Interviewer: The target is a Peptidase A2 domain-containing protein from Cyanophyceae. Its sequence is: MPEPVRYAFISNDSAPEELGFRPFLPIVLSTEQHTVSSSGLLDTGATVNVLPYSIGVELGYEWERQTKALNLTGNLAQYEARVVVVQATIAELNPISLVFAWTRATTVPMILGQVNFFMEFNVCFYRSQLQFEISPKAPS
The starting binder is: RRRLRVRVRGRGSGLARELRRYLERLLEEMERQGYSKEDIKLALRFVATAYELENNERFDVEIEA

A model of the two together, with the target as the first chain:
């Protein structure tokens, strides 16, 4: 069994220091022909994973060719989203498929939410230490 | 050819029918684009689960080959 992988919370440039620390997870996304290193916000309040528009473009997706998803972002302004399935690699863990609502919303980070990130990974938040850990779910 | 099929049941027929139509469209489009059956099943479960959470209602969703 691999040991949990530990990370620090990181500060967002535009937030006050004590409110700006958030659990962004370094993550590598790949398709057959493209690889993108990025980070995603671990958000237990998010129903679904959300993929920013630019990252979907870097992965080689074309907006008009992707299937429309329901508006699952939870934002007040309803945005059209598209369903994409992407391979994700975190640290030295085995790759997995993550499904995202790919969005044109302009101020949304990559979000890792209940469906399906938290279905695949266990997460412990140590907010008072500004750290978190992840590990893969137990084998089924 | 063995095609995936979707059945949806729930308390209200309106919400269940809406979800079923959406899942069937998603299925058809993903098959057209050449996604694997496993990726299609993942996407269908993604949408169904999100729909249940948004509507605070459970549905019996079956995905069959």

Designer: Everything here about structure or binding is computed; none of it has been measured.

Interviewer: The first substitution is Glu29→Asp. Glu29 is in the binder's helix 1 and packs against the target's Thr67. Should I expect it to leave binding to the target intact, or change it?

Designer: Change it, for the better, by prediction. This mutant becomes the working design. Asp29 still packs on the target's Thr67 and adds a hydrogen bond to it, which probably helps. Elsewhere, binder Glu54 gains a hydrogen bond to the backbone of target Asn75, while binder Val47 loses its packing on target Leu70.

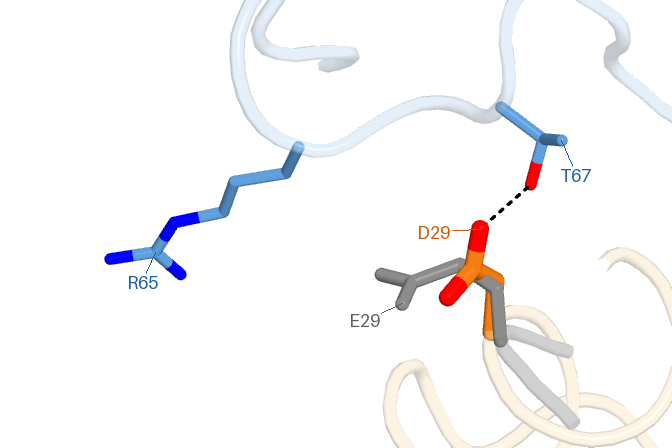
Binder Glu29→Asp, with the old side chain in gray, the new one in orange, and the target's Arg65 and Thr67 in blue. In every panel, a dashed line is a polar contact in that particular model; the text counts only contacts that most of the models share.

Interviewer: Next is Glu54→Pro in helix 2. Glu54 hydrogen-bonds to target Thr47 and to the backbone of Asn75, and packs on Thr47, Gly74 and Leu76. If you tried it in the binder, what outcome for binding would you anticipate?

Designer: A steep decline is predicted, so the working design stays as it was. The model finds no reliable placement for this mutant, leaving no new contacts to read. Proline can't make those side-chain hydrogen bonds and tends to disrupt helices, so either could be the reason.

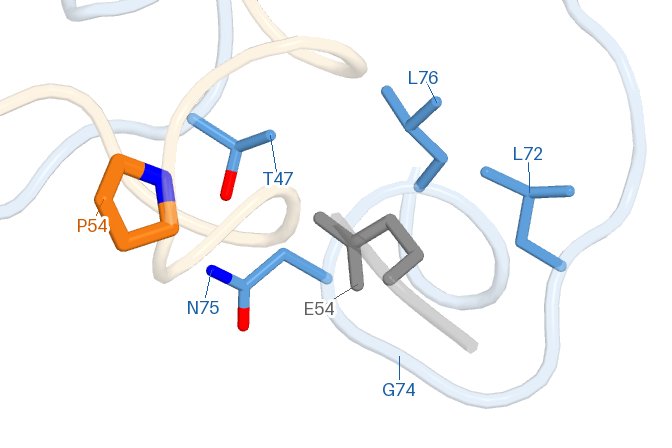
Binder Glu54→Pro, laid onto the earlier pose, near target Thr47, Leu72, Gly74, Asn75 and Leu76.

Interviewer: Then Leu42→Met, also in helix 2, where Leu42 packs on the target's Ser97 and Val99. Where does that variant land relative to the working design?

Designer: Above it, in the predicted ranking, so it is carried forward. The contacts don't explain why. Met42 packs on target Ser97 but no longer on Val99, and binder Glu54 loses its hydrogen bond to the backbone of Asn75.

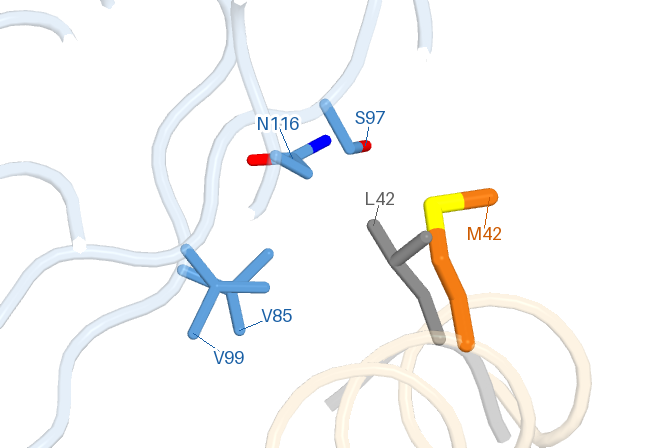
Binder Leu42→Met, with target Val85, Ser97, Val99 and Asn116.

Interviewer: In helix 1, Leu26 packs on target Thr67 and Val83. Should I expect Leu26→Phe to leave binding intact, or change it?

Designer: Change it, much for the worse, according to the model. The working design is kept. The mutant has no dependable predicted pose. Phenylalanine is bulkier than leucine, so crowding in this particular background is a possible reason.

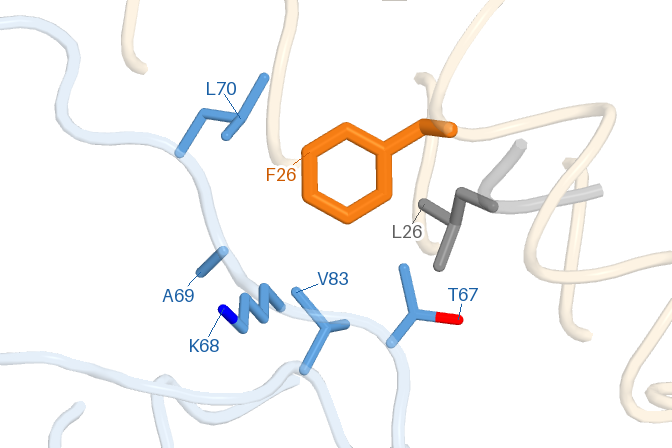
Binder Leu26→Phe, with target Thr67, Lys68, Ala69, Leu70 and Val83.

Interviewer: Now four together: Leu26→Met/Tyr35→Phe/Phe46→Tyr/Val47→Thr. Leu26 touches target Thr67 and Val83. Tyr35, in a loop, hydrogen-bonds to the backbone of Val85 and packs on it. In helix 2, Phe46 packs on Val99, Val115, Asn116 and Met119, and Val47 lightly contacts Leu70. What outcome would you anticipate?

Designer: A large predicted decline; the working design doesn't change. Again the binder can't be placed with any certainty. Two substitutions add a polar hydroxyl where the old side chains met apolar residues, and Tyr35→Phe removes one that was hydrogen-bonding. Any of these might hurt, but the mutant can't separate them.

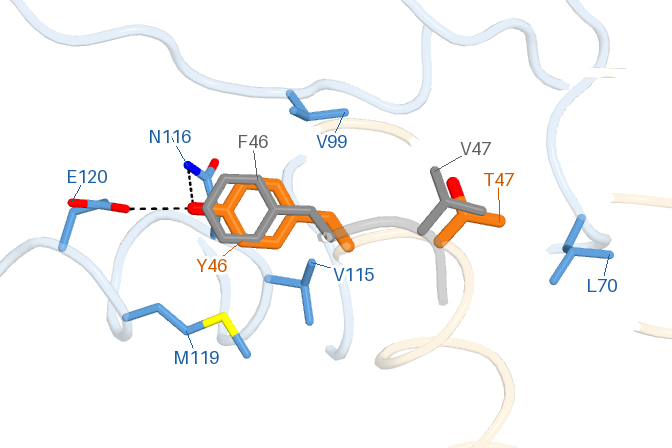
Binder Phe46→Tyr and Val47→Thr, with target Leu70, Val99, Val115, Asn116, Met119 and Glu120.

Interviewer: Leu53→Glu is next, in helix 2. Leu53 packs on target Thr47. Where does this one land?

Designer: Far below the working design, which therefore stands. The predicted pose is different, and Glu53 makes only slight contact with target Lys68 and Val85. Replacing an apolar side chain with a charged one probably costs the packing on Thr47 without a firm contact in return.

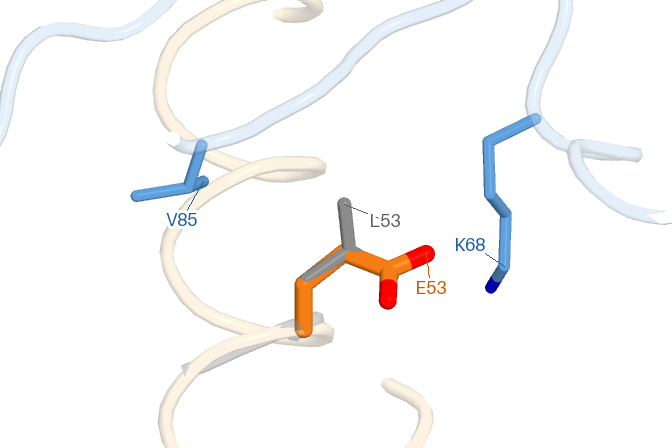
Binder Leu53→Glu, with the old binder laid onto the new pose, near target Lys68 and Val85.

Interviewer: Take Leu26→Phe/Gln33→Arg. Leu26 still packs on target Thr67 and Val83. Gln33, also in helix 1, hydrogen-bonds to Gln66 and to the backbone of Arg65. Does binding stay intact, or change?

Designer: It changes, much for the worse, in the prediction, and the working design remains. No trustworthy pose emerges. Arg33 would bring positive charge near the target's Arg65, which may add repulsion, but Phe26 has already failed alone in this background.

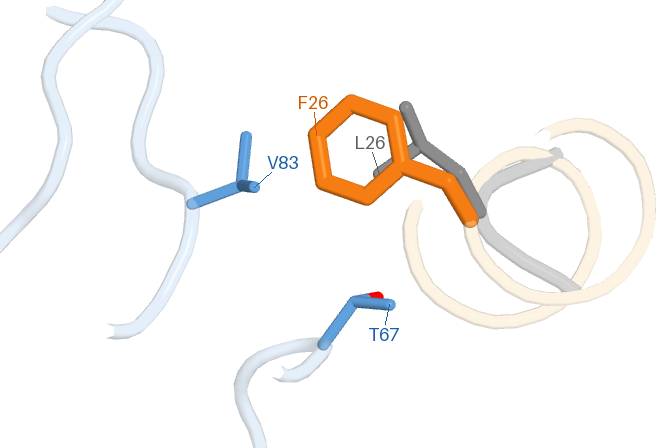
Binder Leu26→Phe, laid onto the earlier pose, with target Thr67 and Val83.

Interviewer: And Leu26→Phe/Tyr35→Phe? Leu26 packs on target Thr67 and Val83, while Tyr35 packs on Val85 and hydrogen-bonds to its backbone. What would you anticipate?

Designer: A sharp decline, as modelled, with nothing carried forward. The pose is too uncertain to interpret. Phe35 lacks the hydroxyl needed for tyrosine's side-chain hydrogen bond, but its share of the loss can't be isolated from that of Phe26.

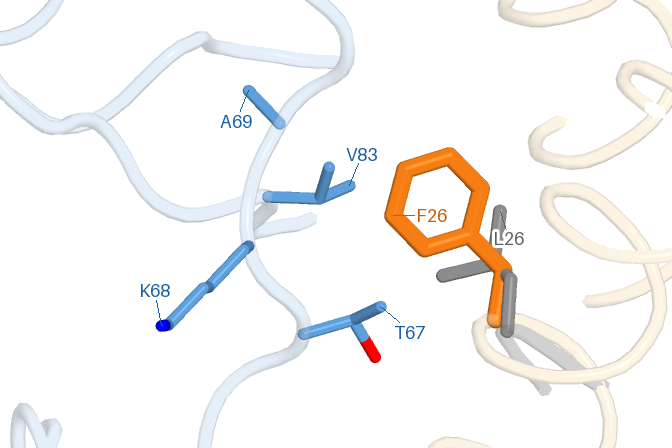
Binder Leu26→Phe in the double mutant, laid onto the earlier pose, with target Thr67, Lys68, Ala69 and Val83.

Interviewer: Leu26→Phe/Phe46→Val pairs helix 1 with helix 2. Leu26 packs on target Thr67 and Val83; Phe46 packs on Val99, Val115, Asn116 and Met119. Where does this variant land?

Designer: Above the working design, by prediction, so it takes over. Phe26 packs on the same two target residues as Leu26 did. Val46 keeps Val99, Val115 and Asn116 but gives up Met119. Binder Met42 gains packing on Val99, and Asp29 loses its packing on Thr67. The smaller Val46 may make the larger Phe26 tolerable, though Val46 hasn't been tested alone.

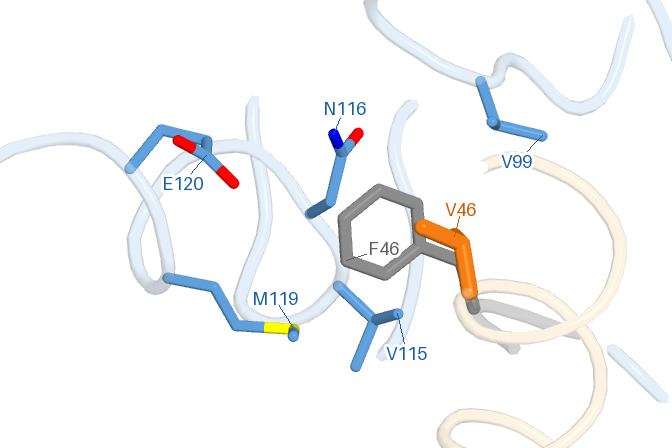
Binder Phe46→Val, with target Val99, Val115, Asn116, Met119 and Glu120.

Interviewer: Back to helix 2 for Glu54→Lys. Glu54 now hydrogen-bonds to target Thr47 and packs on it. Intact, or changed?

Designer: Changed, greatly for the worse, the model suggests. The working design holds. The binder has no reliable placement, so the contacts can't give a reason. What is certain is that the substitution reverses the side chain's charge, which may be what this site rejects.

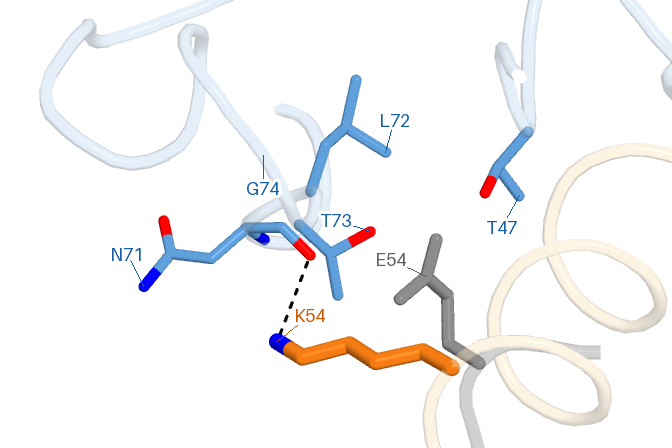
Binder Glu54→Lys, with target Thr47, Asn71, Leu72, Thr73 and Gly74.

Interviewer: What about Tyr22→Glu/Leu53→Glu? In helix 1, Tyr22 packs on target Thr67 and Leu70 and hydrogen-bonds to the backbone of Lys68. Leu53 packs on Thr47. What outcome would you anticipate?

Designer: An improvement is predicted, and this mutant becomes the working design. The pose shifts. Glu22 forms a salt bridge with target Lys68, while Glu53 hydrogen-bonds to and packs on Thr47 and Thr73. Phe26 moves from Thr67 to Lys68, Asp39 now packs on Val85, and Met42 trades Ser97 for Asn116. Tyr35 loses its hydrogen bond to the backbone of Val85. The opposite charges at Glu22 and Lys68 likely help. Glu53 failed alone in an earlier background, so its effect seems to depend on context.

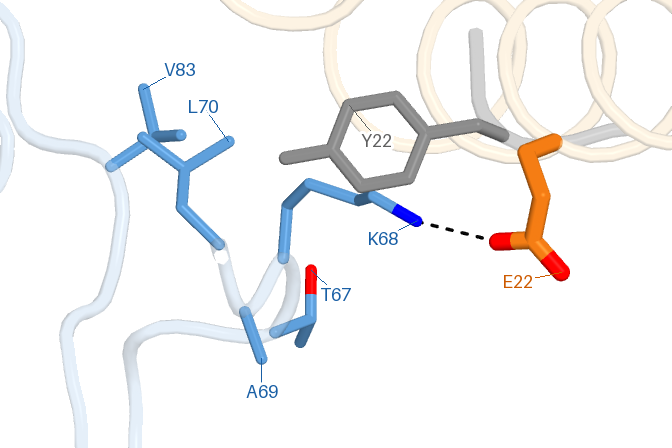
Binder Tyr22→Glu, with target Thr67, Lys68, Ala69, Leu70 and Val83.

Interviewer: Now Arg1→Ser/Gly12→Ser/Glu18→Arg/Thr49→Ala. The first two are in loops and Glu18 is in helix 1, none with a steady target contact. Thr49, in helix 2, packs on target Thr47 and Val115. Where does it land?

Designer: Above the working design, in the computed ranking, so it is adopted. The first three positions still have no steady target contact. Ala49 keeps Val115 but drops Thr47. Those contacts don't explain the gain, and no single substitution can claim it.

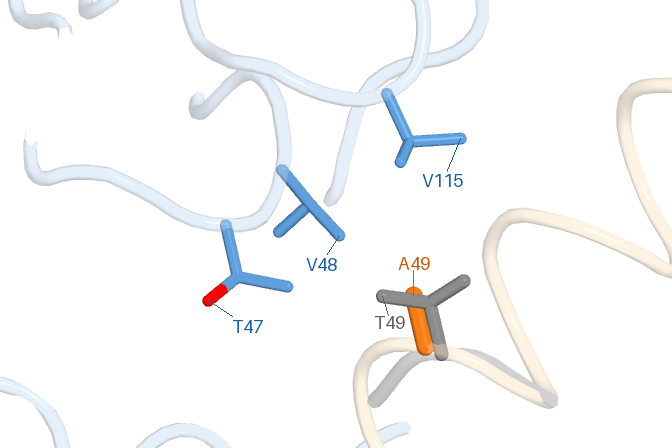
Binder Thr49→Ala, with target Thr47, Val48 and Val115.

Interviewer: Ala50→Val is in helix 2, where Ala50 packs on target Leu70. Does it leave binding intact, or change it?

Designer: It leaves predicted binding about the same, so the working design is retained. Val50 reaches Val48, Leu70, Asn71 and Leu72, but neighboring Ala49 loses its packing on Val115. That loss may offset the added apolar contact.

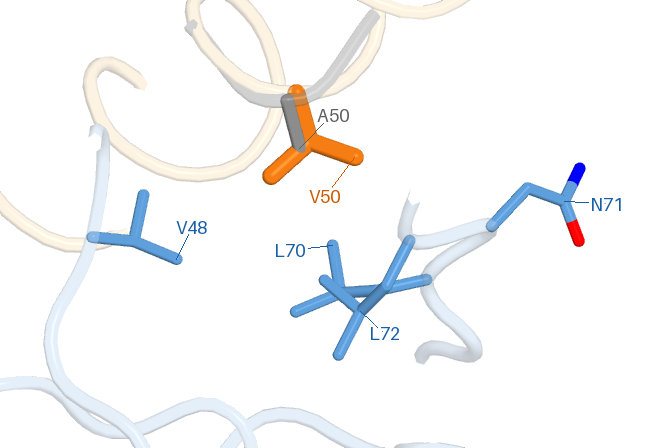
Binder Ala50→Val, with target Val48, Leu70, Asn71 and Leu72.

Interviewer: Consider Tyr35→Thr/Glu54→Gly. Tyr35 packs on target Val85, and Glu54 hydrogen-bonds to and packs on Asn71. What would you anticipate?

Designer: A severe decline, on the model's evidence, and no update to the working design. The pose shifts. Thr35 has no steady target contact, and Gly54 only grazes Thr73. Glu22's salt bridge with Lys68 disappears, as does Val47's packing on Lys68. Both substitutions remove side-chain bulk, and glycine has no side chain to replace glutamate's contacts, but their effects can't be separated.

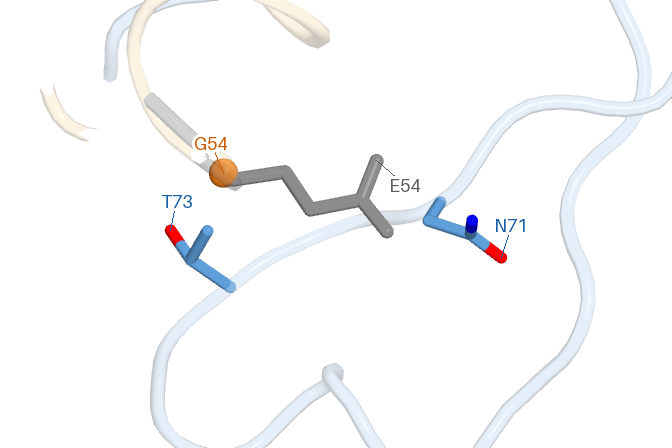
Binder Glu54→Gly, with target Asn71 and Thr73.

Interviewer: Four more: Glu22→Asp/Phe26→Ile/Asp29→Glu/Ala49→Leu. Glu22 has the salt bridge to target Lys68, Phe26 packs on Lys68 and Val83, Asp29 lightly meets Thr67, and Ala49 packs on Val115. Where does this mutant land?

Designer: Far below the working design, by prediction, so that design stays. No reliable pose is available. Asp22 has a shorter reach than glutamate, and Leu49 is bulkier than alanine; either could contribute, but the combination assigns no blame.

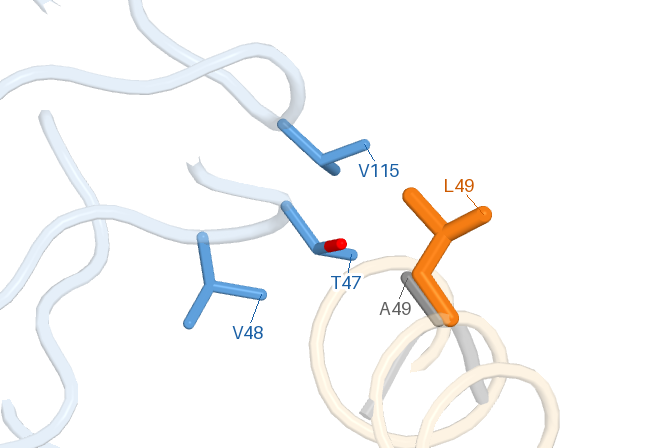
Binder Ala49→Leu, laid onto the earlier pose, with target Thr47, Val48 and Val115.

Interviewer: Next, Glu22→Asp/Gln33→Met/Tyr35→Glu/Arg45→Lys. Glu22 bridges to target Lys68, Gln33 now has no steady contact, Tyr35 packs on Val85, and Arg45 lightly touches Val115 and Met119. Intact, or changed?

Designer: Changed, strongly for the worse, in the prediction. The working design survives. Asp22 and Lys45 have no steady target contact, Met33 brushes Gln114, and Glu35 brushes Thr47 and Gln114. Losing the salt bridge and the tyrosine packing probably matters, though their shares are unknown.

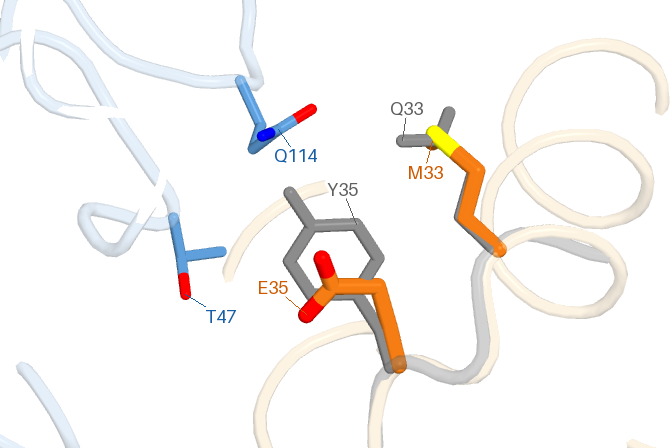
Binder Tyr35→Glu and Gln33→Met, with the old binder laid onto the new pose, near target Thr47 and Gln114.

Interviewer: In helix 2, Val47→Ile/Glu53→Tyr. Val47 packs on target Lys68 and Leu70. Glu53 hydrogen-bonds to Thr47 and Thr73, and packs on Thr73. What outcome would you anticipate?

Designer: A marked decline is expected from the model, leaving the working design in place. Ile47 keeps both contacts and adds Val83. Tyr53 still packs on Thr73 but makes neither hydrogen bond, a likely part of the loss, though the pair was only tested together.

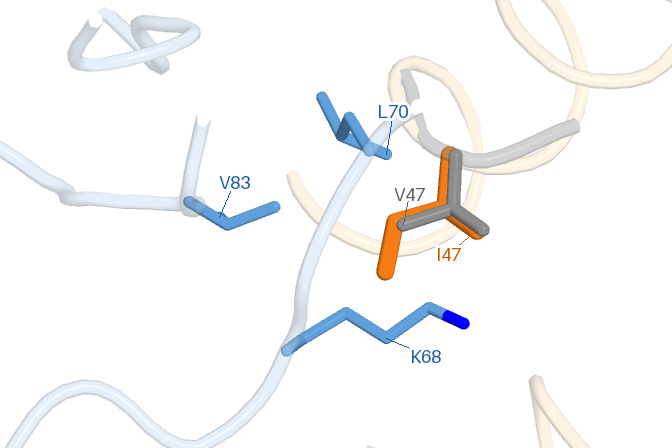
Binder Val47→Ile, with target Lys68, Leu70 and Val83.

Interviewer: And Asp39→Ser/Ala50→Ser, both in helix 2? Asp39 packs on target Val85 and hydrogen-bonds to Ser97; Ala50 packs on Leu70. Where does it land?

Designer: Below the working design, by a plain predicted margin, so it isn't adopted. Ser39 keeps the hydrogen bond to Ser97 but loses Val85. Ser50 has only light contact with Val48, Leu70 and Asn71. Weaker packing may be the reason, with neither substitution isolated.

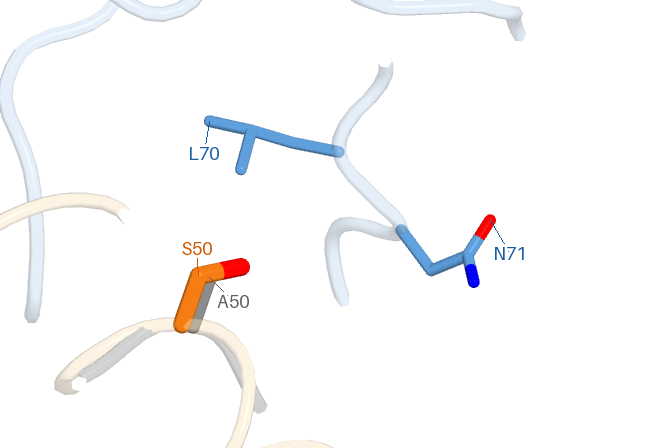
Binder Ala50→Ser, with target Leu70 and Asn71.

Interviewer: Which design finishes on top?

Designer: The Arg1→Ser/Gly12→Ser/Glu18→Arg/Thr49→Ala mutant, including the earlier substitutions it inherited. It is predicted to bind far better than the start. Its sequence is: SRRLRVRVRGRSSGLARRLRRELERFLEDMERQGYSKEDIKMALRVVAAAYEEENNERFDVEIEA

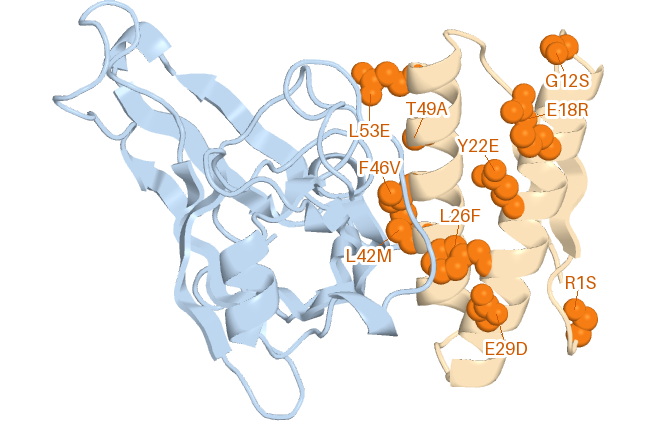
The whole final complex, with the target in pale blue, the binder in pale orange, and the side chains that differ from the start as orange spheres.

Interviewer: So what does this target want from a binder?

Designer: The predictions favor two helices with apolar contacts at the center and well-placed acids around them. In helix 2, Met42, Ala43 and Val46 meet target Val99, and Val46 and Ala49 meet Val115. Met42 is favored over leucine on its own. Val47 and Ala50 pack on Leu70; valine at 50 is about as good, while serine appeared only in a losing pair.

Phe26 packs on target Lys68 and Val83, but it succeeded only alongside Val46, so those sizes are best considered together. Keep Tyr35 against Val85: every replacement lost, though always in combination.

For the acids, Glu22 suits Lys68, Asp39 suits Ser97, and Glu53 suits Thr47 and Thr73. Glu53's benefit came only with Glu22 in a later background. Glu54 has the firmest case, since proline and lysine each failed there alone. Asp29 beat glutamate early on, although its final contact is slight.

Avoid breaking helix 2 or reversing the charge at 54. Be wary of adding bulk at 26 without checking 46, and of shortening Glu22, which lost in both combinations that tried it.